# Editing a minibinder against a Cytophagales nucleotidyl transferase domain

The target is a polymerase nucleotidyl transferase domain-containing protein from Cytophagales.

Target sequence: MAFVTDLEAVNREVTDIMKRHYGDRLVKILLFGSYARGDFDEESDVDYLVLLDEENVSPFKEVATTVAARNAYYLDTLIDISAVVVSHNKFLTSNRIFFREVRKDAKCIYER

Starting binder: PEYKYLYGLLLYIERNEDTIYVYADIPGFEYSAIKEDGEIYARADDPDDAEDFKKAVKKFLEEL

All structures and binding effects here come from computation, and none from measurement.

## Step 1: F53→Q

Problem: The starting binder is our first parent sequence, the best design so far. Its helix residue F53 packs against target F60. Would F53→Q change predicted binding?

Solution: Yes, it becomes much weaker, and the edit is dropped. The variant has no reliable placement on the target. Polar glutamine is probably a poor substitute for an aromatic ring beside target F60.

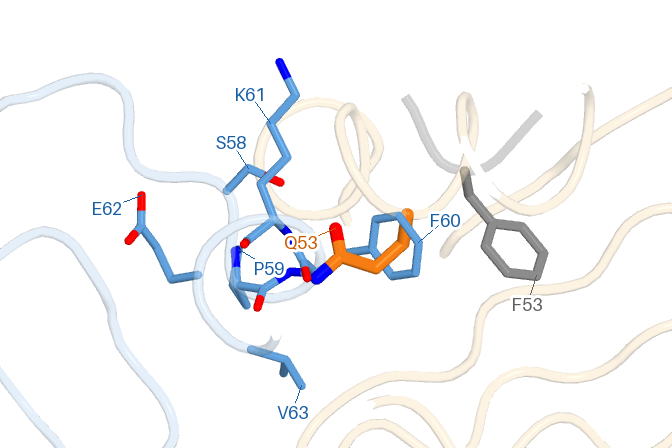
F53→Q overlaid on the parent sequence's pose near target F60, with the old side chain gray, the new one orange and target residues blue. Here and below, any dashes link polar atoms that lie close in one sampled model; the text follows the consensus of the predictions, so the two can differ.

## Step 2: D49→R

Problem: Binder D49, also in the helix, rests against target S58 and hydrogen-bonds to it. Should we consider D49→R a downgrade from the parent sequence?

Solution: Yes, a large predicted downgrade, so D49 stays. No dependable bound structure emerges. Arginine reverses the charge and adds length where a short hydrogen-bond acceptor may fit best.

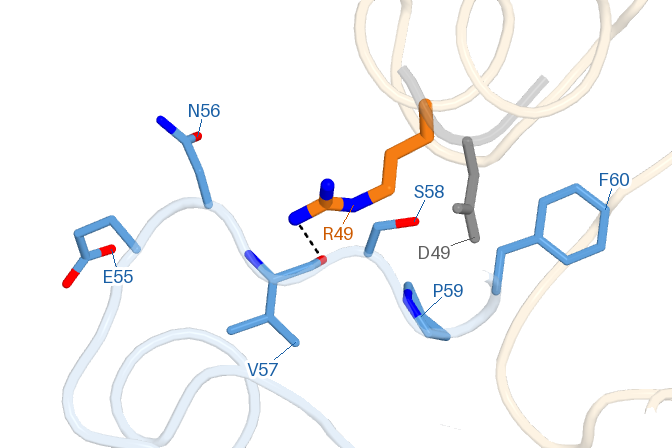
D49→R beside target S58, P59 and F60.

## Step 3: Y7→T

Problem: Y7, in a binder loop, lies against target F60 and A64. Does Y7→T improve predicted binding?

Solution: No, it is roughly neutral and is not kept. Threonine only grazes target V63, A64 and V67, while other binder contacts rearrange: L9 reaches target V63, and I26 and F29 leave target V84. The large ring at position 7 seems dispensable.

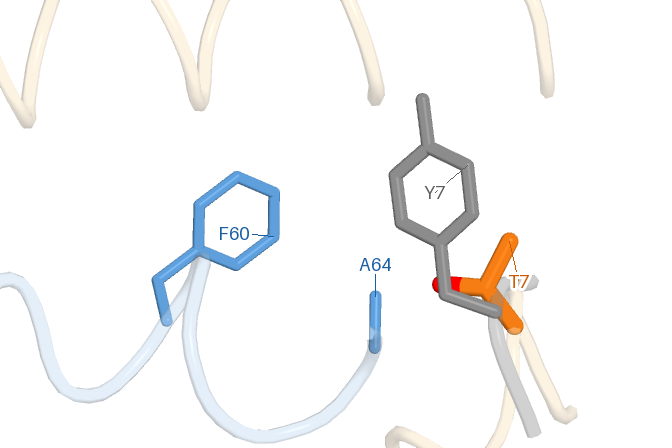
Y7→T with target F60 and A64.

## Step 4: P27→W and D49→Y

Problem: Binder loop residue P27 sits against target V84, and binder D49 bonds to target S58. Would P27→W with D49→Y leave the design binding any differently?

Solution: Yes, it is predicted to bind far more weakly, and neither edit is kept. Its position on the target is uncertain. Two bulky rings may crowd sites that suit small residues, though we cannot divide the blame.

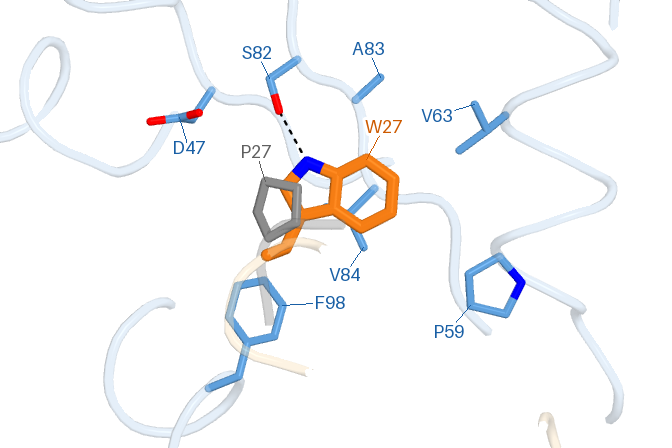
P27→W among target S82, V84 and F98.

## Step 5: Y7→F and Y31→I

Problem: Binder Y7 touches target F60 and A64. Y31, on the binder's fourth strand, touches that same F60 and hydrogen-bonds to its backbone. Should Y7→F with Y31→I count as a downgrade?

Solution: Yes, predicted binding falls, and the parent sequence stands. The complex is too uncertain to read contacts from. Isoleucine cannot make tyrosine's side-chain hydrogen bond, which might matter, but neither edit is tested alone.

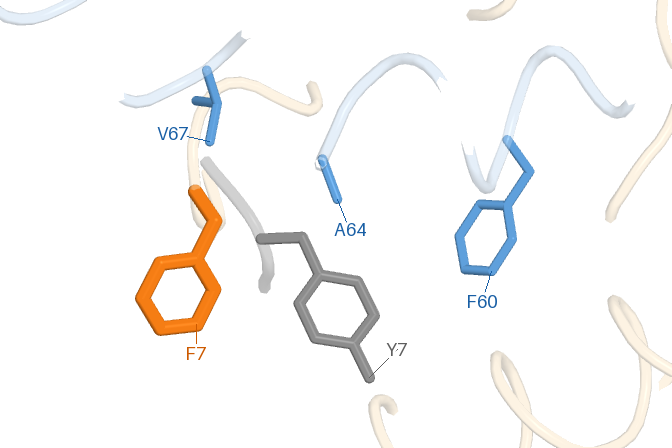
Y7→F near target F60, A64 and V67.

## Step 6: L9→V and D52→H

Problem: L9, on the binder's second strand, contacts target F60, and binder helix residue D52 forms a salt bridge with target K61. Does L9→V with D52→H improve binding?

Solution: No, the prediction is about level, and the pair is set aside. V9 meets target V63 instead, and H52 lies against target K61 without the salt bridge. Binder I26 loses target V63, and binder F29 loses target R96. The edits could each be harmless, or they could cancel.

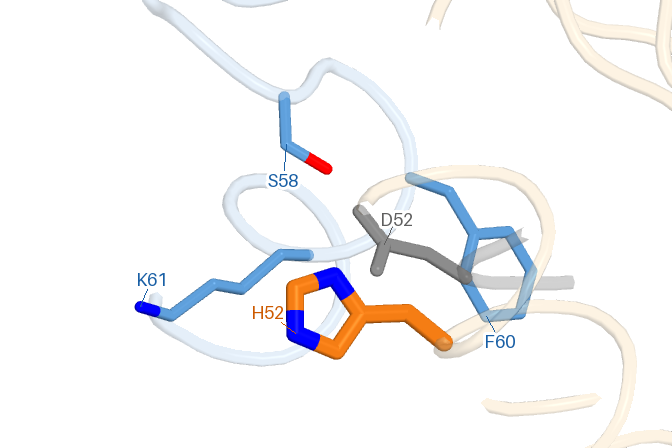
D52→H with target S58, F60 and K61.

## Step 7: Y31→V

Problem: Binder Y31 holds target F60 through both packing and a hydrogen bond. Would Y31→V make any difference to predicted binding?

Solution: No, essentially none, so Y31 remains. Valine still touches target F60 but loses the hydrogen bond, and the binder shifts. Its F29 and H-bonding D49 gain new partners, target F60 and R96 respectively, and its D52 also reaches F60. These contacts may compensate for the loss.

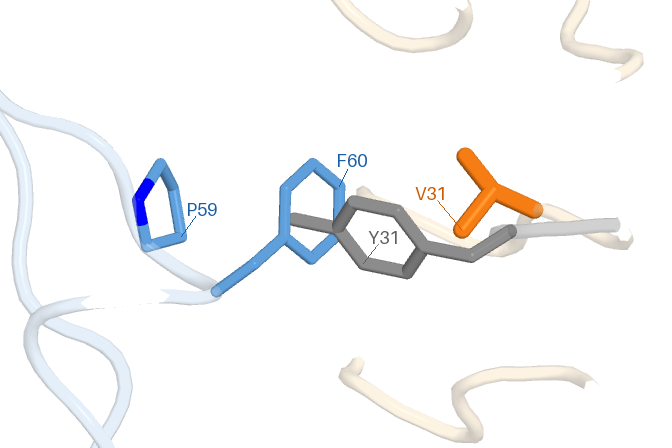
Y31→V beside target P59 and F60.

## Step 8: F29→W

Problem: F29, on the binder's fourth strand, nestles among target P59, V84, V86 and R96. Is F29→W a downgrade from the parent sequence?

Solution: Yes, it is predicted to bind worse and is discarded. The binder finds no convincing placement. Tryptophan is still aromatic, so its larger size may be what this mostly hydrophobic patch resists.

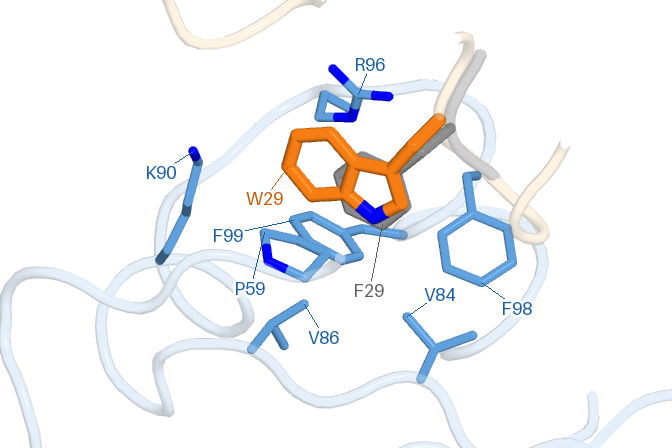
F29→W among target P59, V84, V86 and R96.

## Step 9: P27→K and F53→L

Problem: Binder P27 contacts target V84, and binder F53 contacts target F60. Does P27→K with F53→L improve binding?

Solution: No, predicted binding is far worse, and both edits go. Without a trustworthy bound structure, we can only infer why: lysine brings charge and flexibility to a nonpolar contact, while leucine gives up a flat aromatic face.

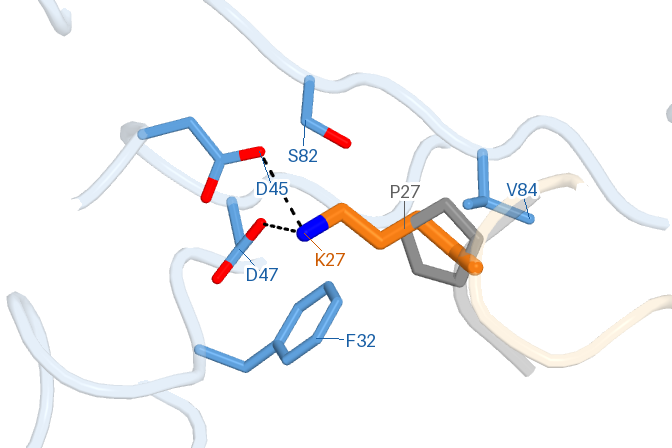
P27→K near target F32, D47 and V84.

## Step 10: D49→W

Problem: Binder D49 offers a small carboxylate to the hydroxyl-bearing target S58. Would D49→W alter how the design binds?

Solution: Yes, it is expected to bind much more weakly, so aspartate stays. The binder's placement is unresolved. As with arginine, the likely trouble is a large side chain that cannot reproduce a compact polar contact.

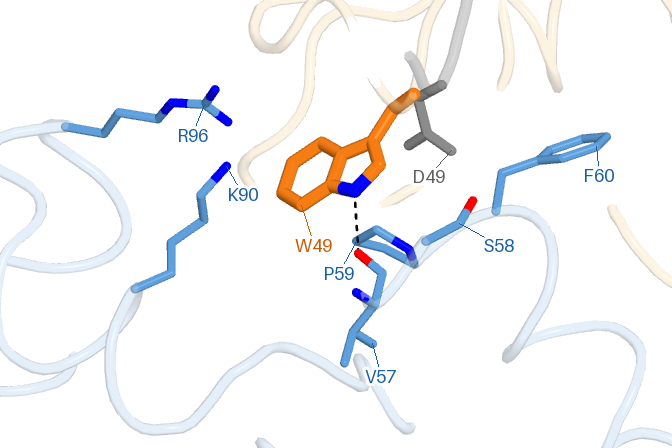
D49→W near target S58, P59, F60 and R96.

## Step 11: D52→H

Problem: Binder D52 leans on target K61 and pairs with its positive charge. Should D52→H on its own be considered a downgrade?

Solution: No, it is a large predicted upgrade and becomes the parent sequence. H52 stays against target K61 without the salt bridge. Binder L9 gains target V63, binder P27 gains target F32, and binder D49 moves its hydrogen bond from target S58 to the backbone of target F60.

Histidine may let the whole binder seat better, outweighing a salt bridge, which often adds little when exposed to water. Comparison with step 6 suggests that L9→V cancels this benefit there.

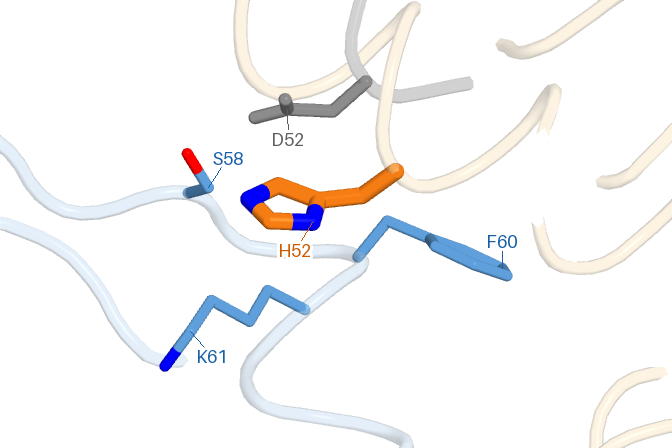
D52→H beside target S58, F60 and K61.

## Step 12: L9→V and F53→Y

Problem: Binder L9 now touches target F60 and V63, and binder F53 still meets F60. Does L9→V with F53→Y improve binding?

Solution: No, computed binding drops sharply, and neither edit is retained. No clear bound arrangement appears. Valine shortens a hydrophobic contact, and tyrosine adds a hydroxyl that may be costly to bury. Either could contribute.

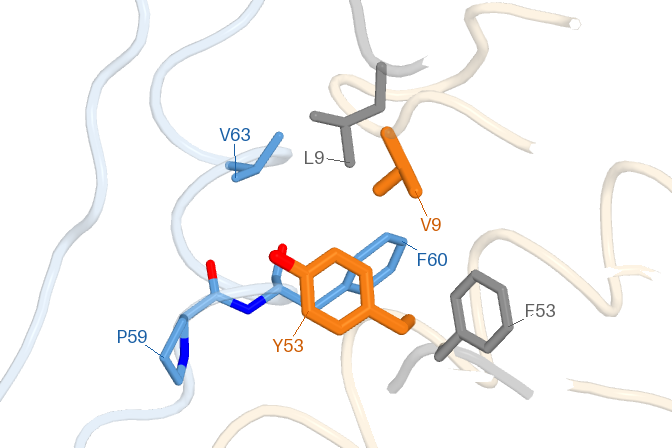
L9→V and F53→Y overlaid on the parent sequence's pose, with target P59, F60 and V63.

## Step 13: E17→G and D25→S

Problem: Neither E17, in a binder loop, nor D25, on its third strand, consistently touches the target. Would E17→G with D25→S leave the design binding any differently?

Solution: Yes, it is predicted to bind more strongly, and both edits join the parent sequence. Neither new residue makes a lasting target contact. Binder D49 regains its hydrogen bond to target S58, which binder H52 now touches too. Packing is lost between binder F29 and target R96, and between binder D49 and target F60.

The contacts do not clearly explain the gain. Reduced negative charge or altered backbone flexibility may act indirectly, and neither edit can be credited alone.

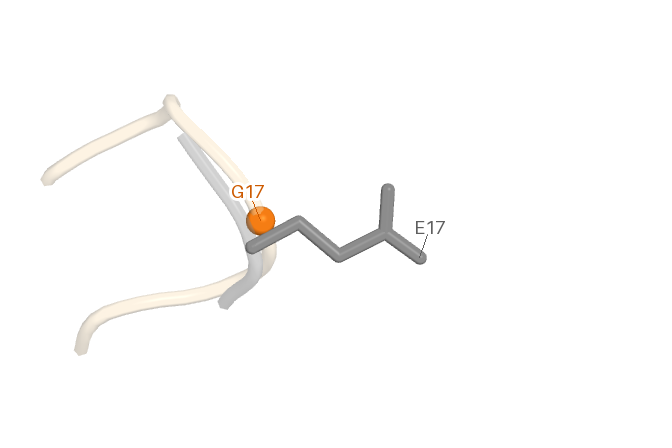
E17→G, with no target residue close enough to draw.

## Step 14: P27→I and D49→E

Problem: Binder P27 now lies against target F32, V84 and F98. Binder D49 hydrogen-bonds to target S58 and the F60 backbone. Should we call P27→I with D49→E a downgrade?

Solution: Yes, a large one in the prediction, and the pair is rejected. I27 keeps target F32 and V84 but loses F98, which binder F29 picks up. E49 keeps both hydrogen bonds and adds contact with target P59. Binder Y7 leaves target V67, and binder H52 leaves target S58.

Such modest changes hardly explain the loss. Proline's rigidity or aspartate's shorter reach may matter.

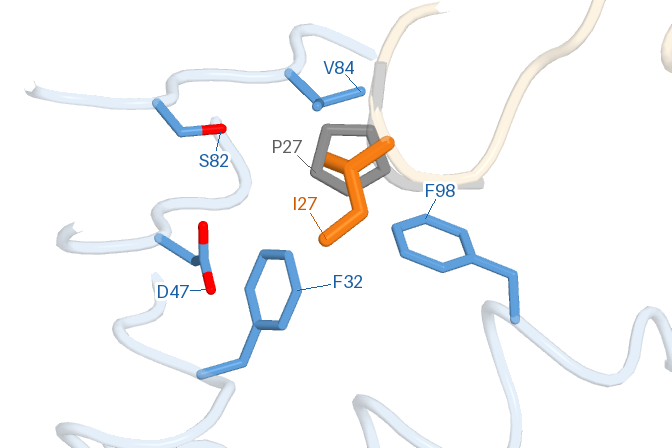
P27→I with target F32, V84 and F98.

## Step 15: P27→L and F53→I

Problem: Binder P27 meets target F32, V84 and F98, while binder F53 meets target F60. Does P27→L with F53→I improve binding?

Solution: No, modelled binding is much worse, and the parent sequence is unchanged. The variant cannot be placed with confidence. Both replacements are hydrophobic, so shape probably matters at one or both sites.

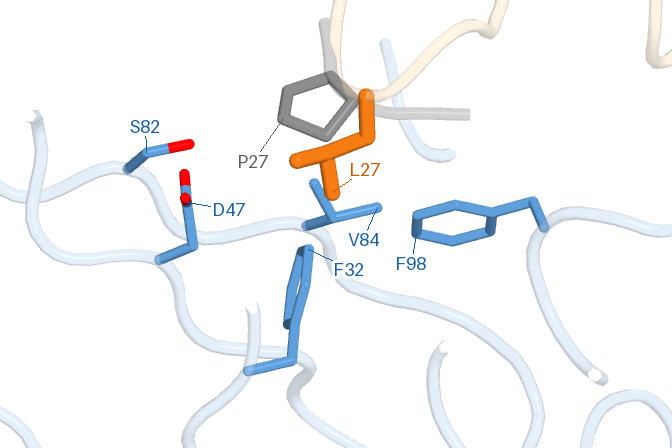
P27→L overlaid on the parent sequence's pose near target F32, V84 and F98.

## Step 16: Y31→V

Problem: Binder Y31 still rests on target F60 and bonds to its backbone. Would Y31→V change binding in the present parent sequence?

Solution: Yes, predicted binding is far weaker, and tyrosine stays. V31 touches target F60 without the hydrogen bond. Binder I26 and F29 move onto that ring, but binder Y7 loses target F60 and V67, and binder D49 no longer packs against target S58.

The same edit is neutral in step 7. Perhaps the improved design depends more on the tyrosine anchor, so rearranging no longer compensates.

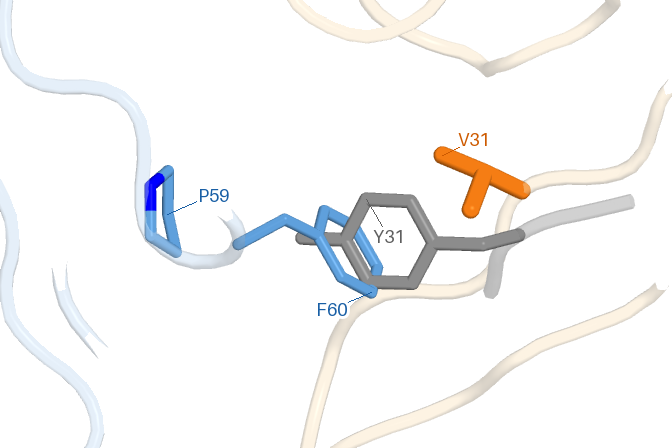
Y31→V with target P59 and F60.

## What this target wants from a binder

The best design comes from step 13. It carries E17→G, D25→S and D52→H, and is predicted to bind far better than the start, with a confidently modelled interface.

Final binder: PEYKYLYGLLLYIERNGDTIYVYASIPGFEYSAIKEDGEIYARADDPDDAEHFKKAVKKFLEEL

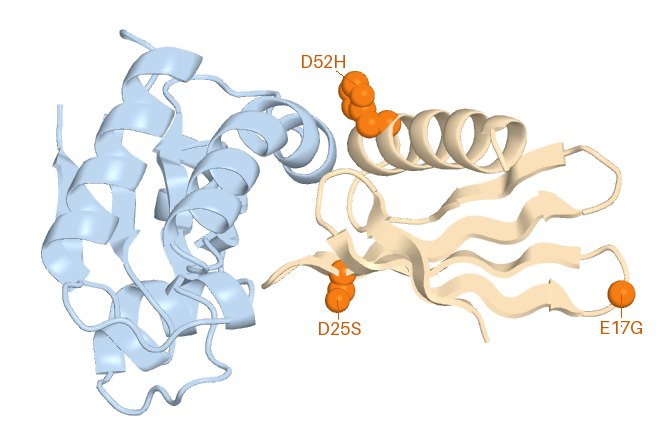
The final complex, with the target pale blue, the binder pale orange and the side chains changed from the start as orange spheres.

The predictions favor surrounding target F60 with hydrophobic side chains: binder Y7, L9, Y31, F53 and A56. They prefer phenylalanine at 53, apparently leucine over valine at 9, and, in the improved design, a hydrogen-bonding tyrosine at 31. Position 7 tolerates threonine in the starting design. Around target V84, they favor keeping binder I26, P27 and F29, although I26 is never edited and P27 never alone.

Among the binder's polar contacts, the predictions favor a short aspartate at 49 for target S58 and the F60 backbone, and histidine over aspartate at 52 beside target K61. The binder's G28 backbone and D45 engage target R96 but go untested. Away from the interface, binder G17 and S25 are favored as a pair.

The predictions argue against bulky residues at binder position 49, tryptophan at 29 and glutamine at 53, and against assuming that an edit tolerated in one parent sequence is safe in another.